Mutating a helical minibinder against a bacterial methyltransferase domain protein

The starting design is a 75-residue, three-helix minibinder that lays its first two helices against the target, a bacterial methyltransferase type 11 domain-containing protein.

Target sequence: MADWARIVMNQRTDHVIRQLDHGSLDALELSGNHWSRFPWRTFRELHYPQFDICREIDHDRLYDVIFAEQVFEHLTYPYRAARNVWRMLKPGGYFVITTPFLLKIHNHPVDCSRWTPVGMLYFLEEAGFDRDATYVDSWGNRACINANYERWADYVEGLHSLENEPDFPIVVWAISQKPKV

Starting binder: MDFNAAVERARRFRDDLLAAAISSGQSSNPALRRVFRSLQRTLLEFQRSGDSERTLRRRVRRLFALIREGERILA

Backbone model:
Amino acid sequence: MADWARIVMNQRTDHVIRQLDHGSLDALELSGNHWSRFPWRTFRELHYPQFDICREIDHDRLYDVIFAEQVFEHLTYPYRAARNVWRMLKPGGYFVITTPFLLKIHNHPVDCSRWTPVGMLYFLEEAGFDRDATYVDSWGNRACINANYERWADYVEGLHSLENEPDFPIVVWAISQKPKV
Amino acid sequence: MDFNAAVERARRFRDDLLAAAISSGQSSNPALRRVFRSLQRTLLEFQRSGDSERTLRRRVRRLFALIREGERILA
Repeated sequence: MADWARIVMNQRTDHVIRQLDHGSLDALELSGNHWSRFPWRTFRELHYPQFDICREIDHDRLYDVIFAEQVFEHLTYPYRAARNVWRMLKPGGYFVITTPFLLKIHNHPVDCSRWTPVGMLYFLEEAGFDRDATYVDSWGNRACINANYERWADYVEGLHSLENEPDFPIVVWAISQKPKV
Repeated sequence: MDFNAAVERARRFRDDLLAAAISSGQSSNPALRRVFRSLQRTLLEFQRSGDSERTLRRRVRRLFALIREGERILA
């Protein structure tokens, strides 16, 4: 069963990430393993509370790609966390981040932040990412937003629309590159 | 004019451009980076409210011009 809110985002991010030369790249996913399905050279998971991206970095290695899928909205110090992600990336490495926008408060264990697409762009720039090398996008429609008021709505093909209403994003995502020098 | 359709076409092209740049080893190509940056900026401008239909039509024309430029570079 796939979340209606994530269908387009997952398709769009998958389209890009599947083009990477995975076997030559070291990847990290924060608090998840969605991207472990590709054959990375190494793939590591670092999970809260054993690893707190707001307070620490992995001192043992740098990564070519770091994923944070539906994590940053829950962070008490997301700007510190974004800076720590930047520190753990190799020069030219990618940060892939997804967050909700027009979604009800969802504590896990807390829910702290929402970013519009424009907000995400400047948030990443403040952390040190190159705004000109940052791809940000969003997806949503009012039907999906309304369906998610009471419970997480599963996607039903043929019933549920995947058309985008740009003013009504339910999710926002970005792929941003750390400067090469 | 269907602004939503034009925006969605441009979003798909931007994804394709990024994917193609990565798969061909051209993620640092200055011409592609310029097209990508301009597409991104123009797409984000559609998040503004209150813009006139004339302004929106100009943005759509810019999106199509950028798509054509990106296609030439990738060809």

All structures and outcomes here are computed predictions, and none has been confirmed by experiment.

Helix 1 of the binder spans the target's Arg12 to Leu20 and the strand carrying Tyr135 and Asp137. Binder Leu18 and Ile22 supply hydrophobic packing, while its Arg11 and Arg14 pair with target Asp137. From helix 2, Phe36 rests on target Tyr135, Gln40 hydrogen-bonds to the backbone of target Val136, and Leu44 meets target Pro117 and Val118. Each candidate mutates the baseline, meaning the best design so far, and is compared with it.

Candidate 1. p.Leu32Ile changes a helix 2 residue that has no persistent contact with the target. Predicted affinity increases, and this becomes the baseline. Ile32 makes no lasting contact either, so the interface offers no explanation; an effect on the binder's own packing is possible.

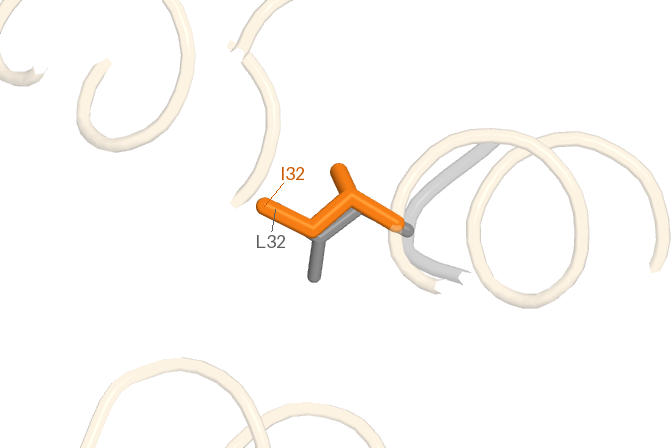
The site of p.Leu32Ile, with the old side chain gray and the new one orange; target residues, blue in these close-ups, are too distant to appear. Only one of the repeated predictions is pictured each time, with dashes for its possible hydrogen bonds; the text goes by what most predictions agree on, which may be fewer bonds.

Candidate 2. p.Arg14His replaces a helix 1 arginine that packs against target Tyr135 and forms a salt bridge with Asp137, although it also lies near the target's positive Arg12. The candidate ranks worse and is dropped. His14 keeps only the Tyr135 contact, and binder Glu8 loses its salt bridge to target Arg12. In this background, a shorter, mostly neutral side chain may leave binder Asp15 and target Asp137 facing each other with less compensating charge.

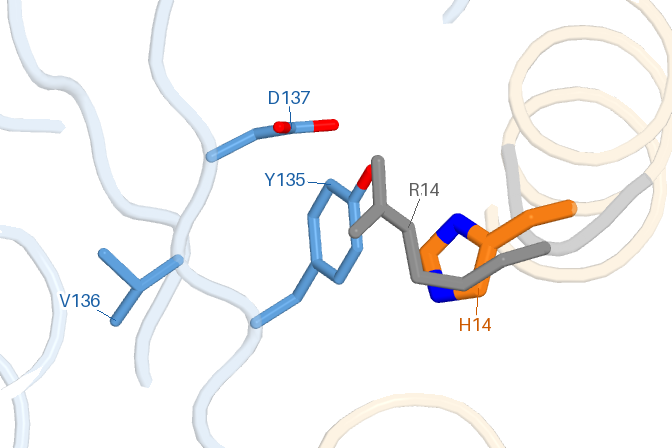
The binder's p.Arg14His beside target Tyr135, Val136 and Asp137.

Candidate 3. p.Ser28Asp + p.Arg59Leu alters a loop serine hydrogen-bonded to target Lys180 and a helix 3 arginine away from the interface. The pair is predicted to be neutral, so the baseline stands. Asp28 forms a salt bridge with that lysine, and Leu59 stays clear of the target. An exposed ion pair may be worth little more than the hydrogen bond it replaces.

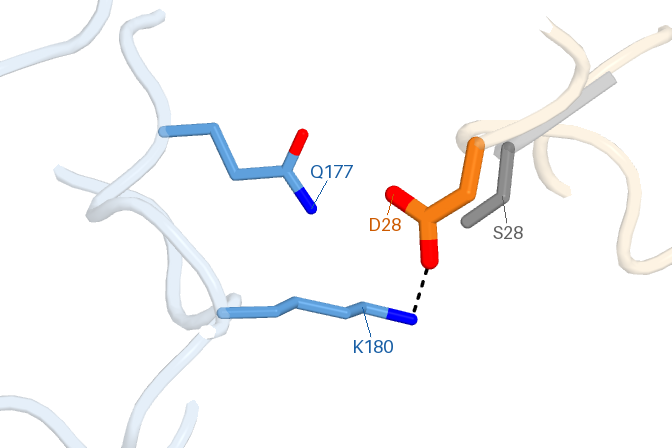
The binder's p.Ser28Asp with target Gln177 and Lys180.

Candidate 4. p.Ser27Pro affects a loop residue that only grazes target Tyr94 and Lys180. Predicted binding is much weaker, and the mutation is discarded. Pro27 still brushes Lys180, but contacts shift far along helix 1, where binder Arg11 loses its hydrogen bond to the backbone of target Ser138. Proline restricts the backbone and lacks an amide hydrogen, so it may distort the loop and disturb how the helices sit.

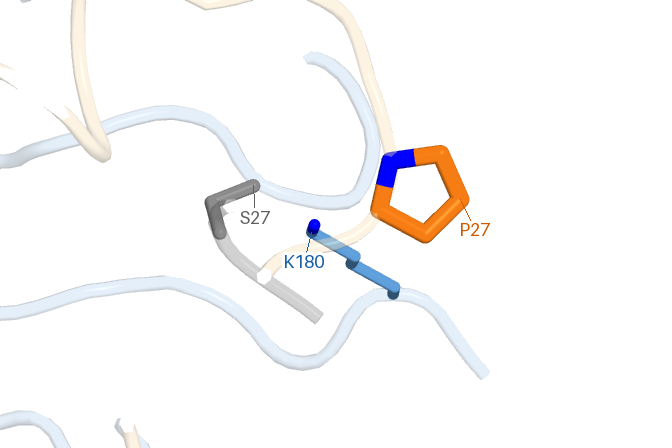
The binder's p.Ser27Pro near target Lys180, with the old binder superimposed on the new pose.

Candidate 5. p.Ile22Phe + p.Phe36His changes both contacting helices. Ile22 lies against target Gln19 and Leu20, and Phe36 against target Ala133, Thr134 and Tyr135. This combination ranks better and is carried forward. Phe22 additionally reaches target Val16 and Tyr94, while His36 stays on Tyr135 and hydrogen-bonds to the backbone of Asp132. Broader packing could help, as could a polar ring beside exposed backbone, but their contributions cannot be separated.

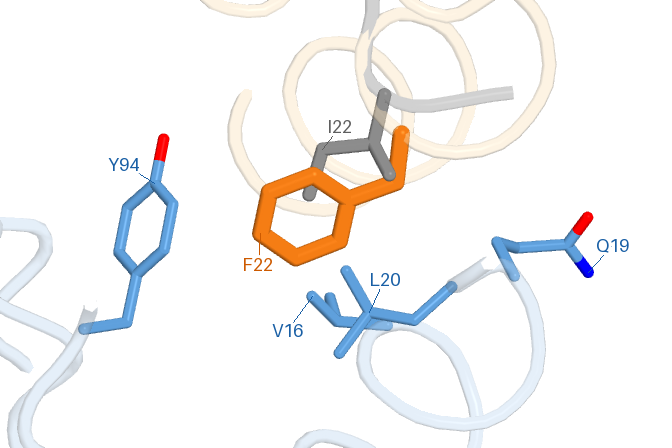
The binder's p.Ile22Phe among target Val16, Gln19, Leu20 and Tyr94.

Candidate 6. p.Phe22Ile + p.Phe46Tyr reverts the phenylalanine lying on target Val16, Gln19, Leu20 and Tyr94, and changes a loop residue with no stable target contact. Predicted affinity increases, making this the baseline. Ile22 retains those neighbors except Val16, and Tyr46 settles against target Pro166. Binder Ser27 also gains a hydrogen bond to target Gln177. Aromatic rings pack well on proline, which may contribute, and position 22 apparently does not need a ring.

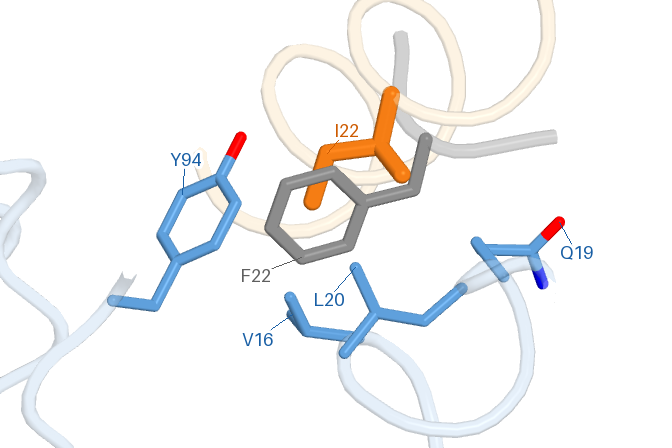
The binder's p.Phe22Ile reversion with target Val16, Gln19, Leu20 and Tyr94.

Candidate 7. p.Arg14His + p.Asp15Thr + p.Thr55Leu removes adjacent charges from helix 1 and alters a noncontacting position in helix 3. Arg14 touches target Tyr135 and the Val136 backbone and pairs with Asp137, while Asp15 pairs with target Arg12; each also sits near a target charge of its own sign.

Predicted binding is stronger, and all three mutations enter the baseline. His14 rests on target Tyr135, Thr15 packs against target Arg12, and Leu55 remains off the interface. Binder Glu8 regains a salt bridge to target Arg12. Since p.Arg14His alone was unfavorable, context seems to matter: removing both charges may relieve repulsion on both sides, although Leu55 or the intervening mutations could also contribute.

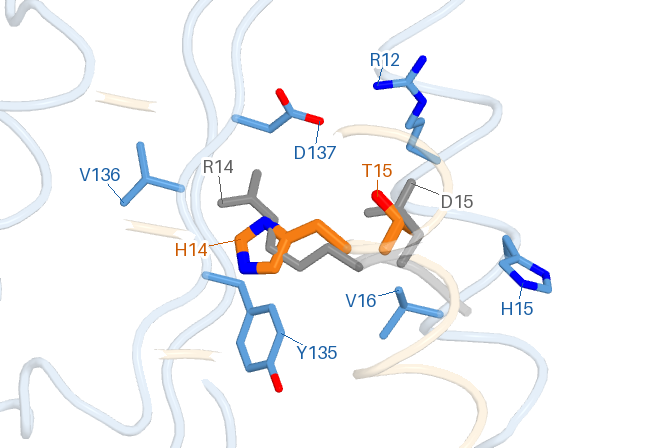
The binder's p.Asp15Thr and p.Arg14His facing target Arg12, His15, Val16, Tyr135, Val136 and Asp137.

Candidate 8. p.Arg12Glu reverses the charge of the binder's Arg12, which sits in helix 1 near the target's own Arg12. The ranking is essentially unchanged, and the mutation is not kept. Glu12 scarcely reaches the target arginine and forms no salt bridge, suggesting that this position is too peripheral for its charge to matter much.

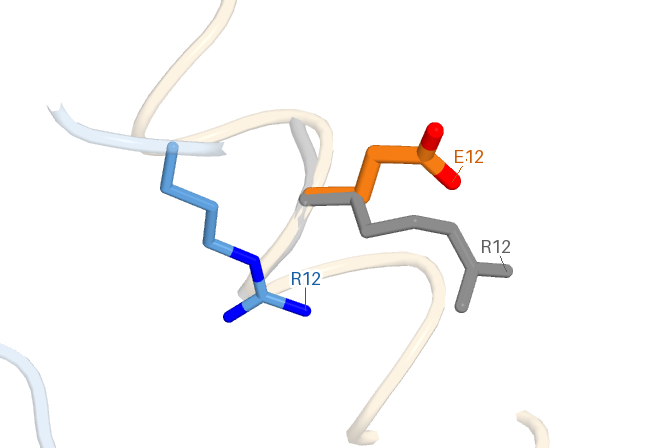
The binder's p.Arg12Glu next to target Arg12.

Candidate 9. p.Met1Ile + p.Ser27Thr + p.Ser28Asp changes the noncontacting N-terminus and the loop serines that hydrogen-bond to target Gln177 and Lys180, respectively. Predicted affinity holds about level, leaving the baseline in place. Ile1 stays away from the target, Thr27 preserves the Gln177 bond, and Asp28 again pairs with Lys180, though binder Arg33 loses its own bond to Gln177. The loop appears to tolerate these small polar alternatives.

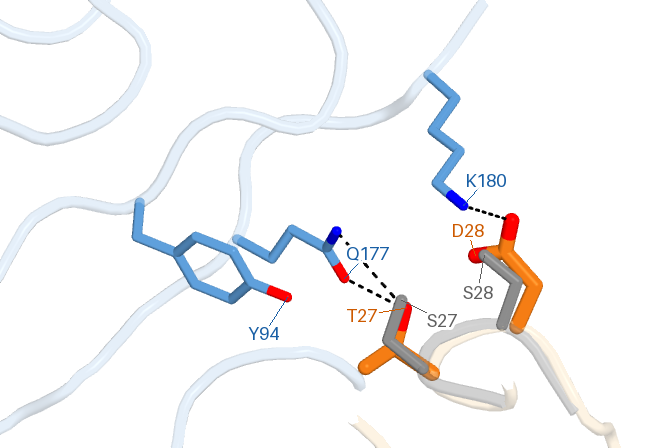
The binder's p.Ser27Thr and p.Ser28Asp near target Tyr94, Gln177 and Lys180.

Candidate 10. p.Arg12Glu + p.Ser23Ala combines the charge reversal near target Arg12 with a change to a helix 1 serine that touches target Gln19. It ranks about level with the baseline and is set aside. Glu12 again makes only glancing contact, and Ala23 keeps the packing on Gln19. Because p.Arg12Glu was neutral alone, the serine hydroxyl is probably dispensable.

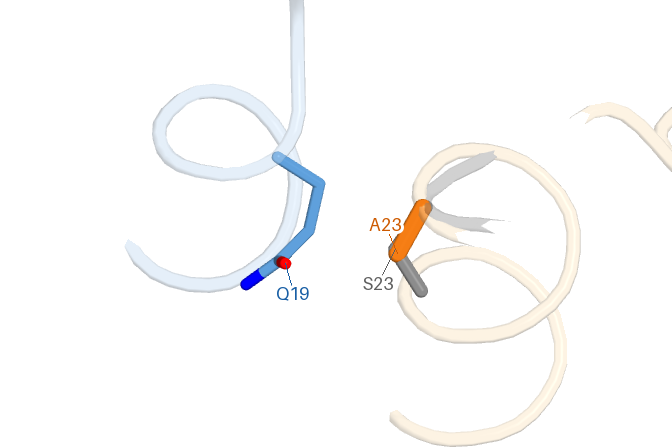
The binder's p.Ser23Ala against target Gln19.

Candidate 11. p.Glu8Trp + p.Asp16Ile replaces two acids in helix 1. Glu8 forms a salt bridge with target Arg12 and a hydrogen bond with Asn164, while Asp16 hydrogen-bonds to target His15. Predicted affinity decreases sharply, and neither mutation is retained. Trp8 spreads over target Val8, Arg12, Trp139 and Asn164, but Ile16 hardly meets His15, and binder Tyr46 leaves target Pro166. The added packing probably cannot repay the lost polar bonds, though either mutation could dominate.

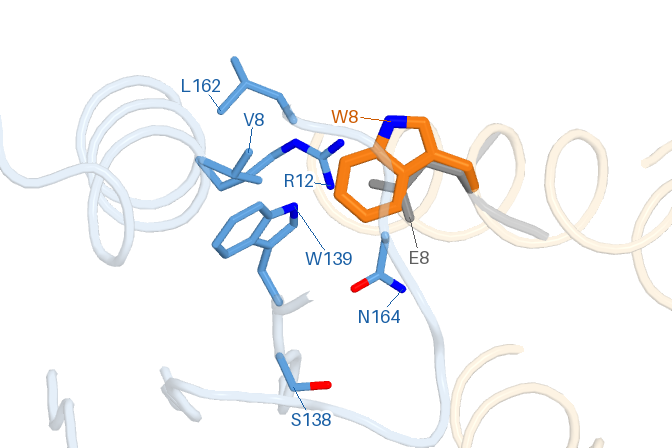
The binder's p.Glu8Trp amid target Val8, Arg12, Ser138, Trp139, Leu162 and Asn164.

Candidate 12. p.Ala19Ser + p.Arg37Met changes a helix 1 alanine nestled against target His15, Val16 and Gln19, and a helix 2 arginine paired with target Asp132. The result is predicted to be neutral, and the baseline stays. Ser19 trades the Val16 contact for a hydrogen bond to the His15 backbone, while Met37 lies along target Arg131 and Asp132. Binder Arg33 takes over the salt bridge to Asp132, which may offset the loss.

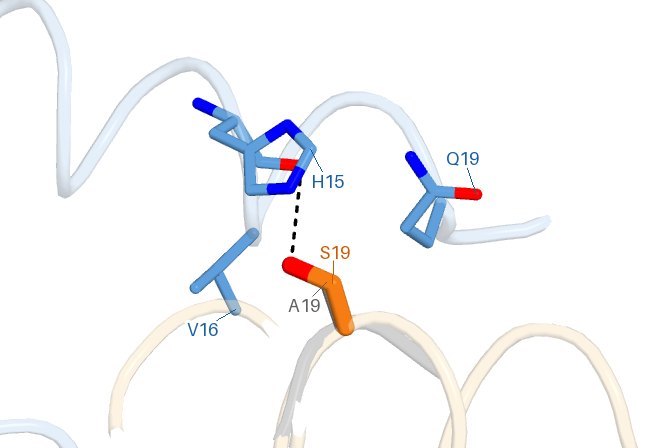
The binder's p.Ala19Ser with target His15, Val16 and Gln19.

Candidate 13. p.His14Tyr + p.Ser23Thr enlarges two helix 1 residues, which contact target Tyr135 and Gln19, respectively. This pair is predicted to be deleterious and is left behind. Tyr14 still touches only Tyr135, and Thr23 adds target Leu20. Between them, binder Leu18, Ala19 and Ile22 lose contact with target Ile175, His15 and Gln19, respectively. Extra bulk at either end may unseat the middle of the helix.

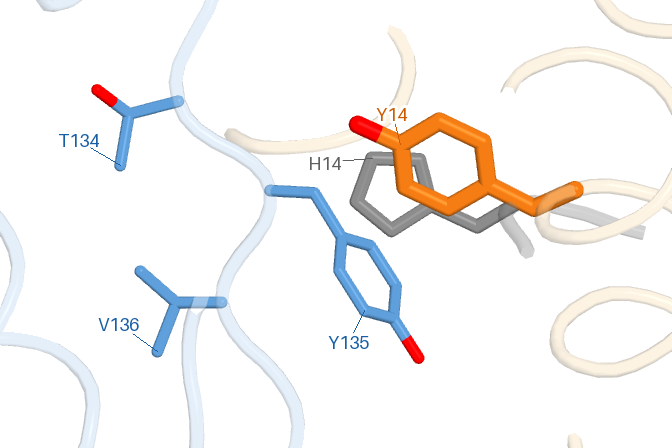
The binder's p.His14Tyr beside target Thr134, Tyr135 and Val136.

Candidate 14. p.Arg33Tyr + p.Leu44Phe introduces aromatic rings into helix 2. Arg33 pairs with target Asp130, hydrogen-bonds to Gln177 and lies over Asp132 and Ala133; Leu44 covers target Pro117 and Val118. Predicted binding is about as strong as before, so the baseline is unchanged. Tyr33 keeps the packing without the polar bonds, while Phe44 extends to target Leu121 and Val136. A hydrophobic gain may balance a polar loss, or both may be minor.

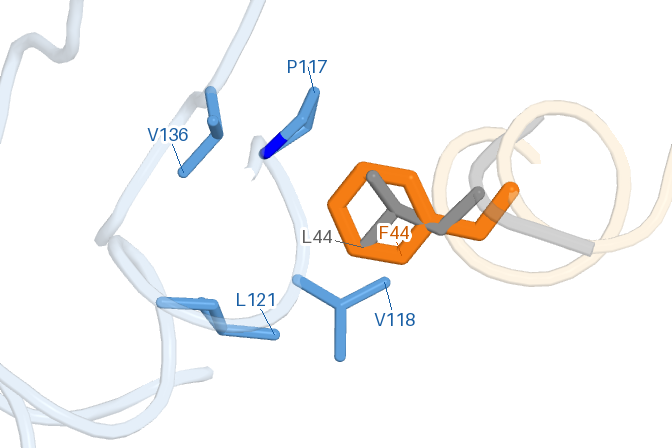
The binder's p.Leu44Phe against target Pro117, Val118, Leu121 and Val136.

Candidate 15. p.Glu8Gln + p.Leu44Tyr neutralizes the glutamate bonded to target Arg12 and Asn164 and replaces the leucine on target Pro117 and Val118. The candidate ranks worse and is not adopted. Gln8 merely skims target Asn164 and Pro166, and Tyr44 exchanges Val118 for Val136. Binder Arg48 and Ser49 also lose backbone hydrogen bonds to target Asp167. The missing salt bridge, or a hydroxyl on a hydrophobic patch, could account for the decline.

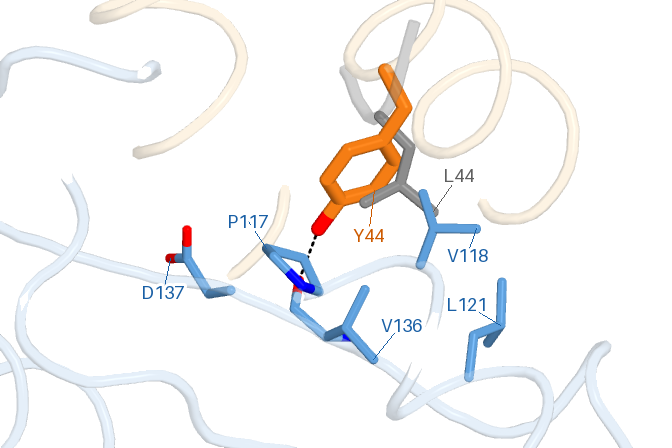
The binder's p.Leu44Tyr with target Pro117, Val118, Leu121, Val136 and Asp137.

The best design overall is candidate 7, which ranks far better than the start and has a confidently predicted interface. It carries p.Arg14His + p.Asp15Thr + p.Leu32Ile + p.Phe36His + p.Phe46Tyr + p.Thr55Leu.

Final binder: MDFNAAVERARRFHTDLLAAAISSGQSSNPAIRRVHRSLQRTLLEYQRSGDSERLLRRRVRRLFALIREGERILA

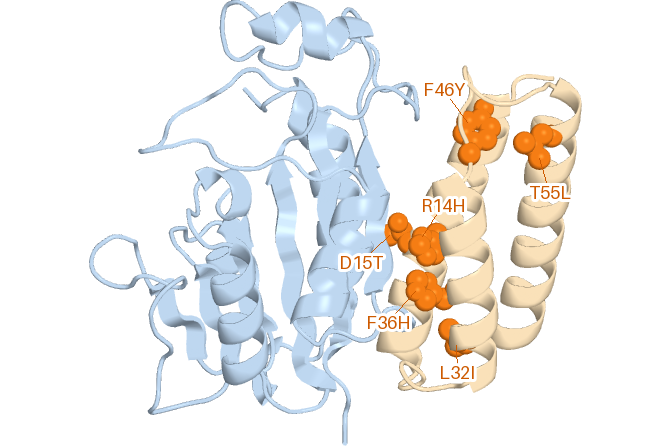
The final complex, with the target pale blue, the binder pale orange and side chains that differ from the start as orange spheres.

Against this target, the predictions favor a hydrophobic center with well-placed polar edges. Binder Leu18 and Ile22 cover the surface formed by target Val16, Leu20, Tyr94, Tyr135 and Ile175, with small residues at binder positions 19 and 23. Binder position 44 suits leucine, or possibly phenylalanine, on target Pro117 and Val118, and Tyr46 offers a ring to target Pro166.

At the edges, the favored binder keeps Glu8 for target Arg12, Arg11 for target Asp137 and Asp16 for target His15. Between these charges sit the largely neutral His14 and Thr15, while binder His36 and Gln40 hydrogen-bond to the target backbone from Asp132 to Val136. Changing the charge at binder position 12 or 28 appears to bring little.

The clearest things to avoid in the binder are proline at position 27 and removing Arg14 while Asp15 remains. The predictions also argue against replacing Glu8 or Asp16, enlarging positions 14 and 23 together, and placing tyrosine at 44, although each of these warnings rests on combined mutations.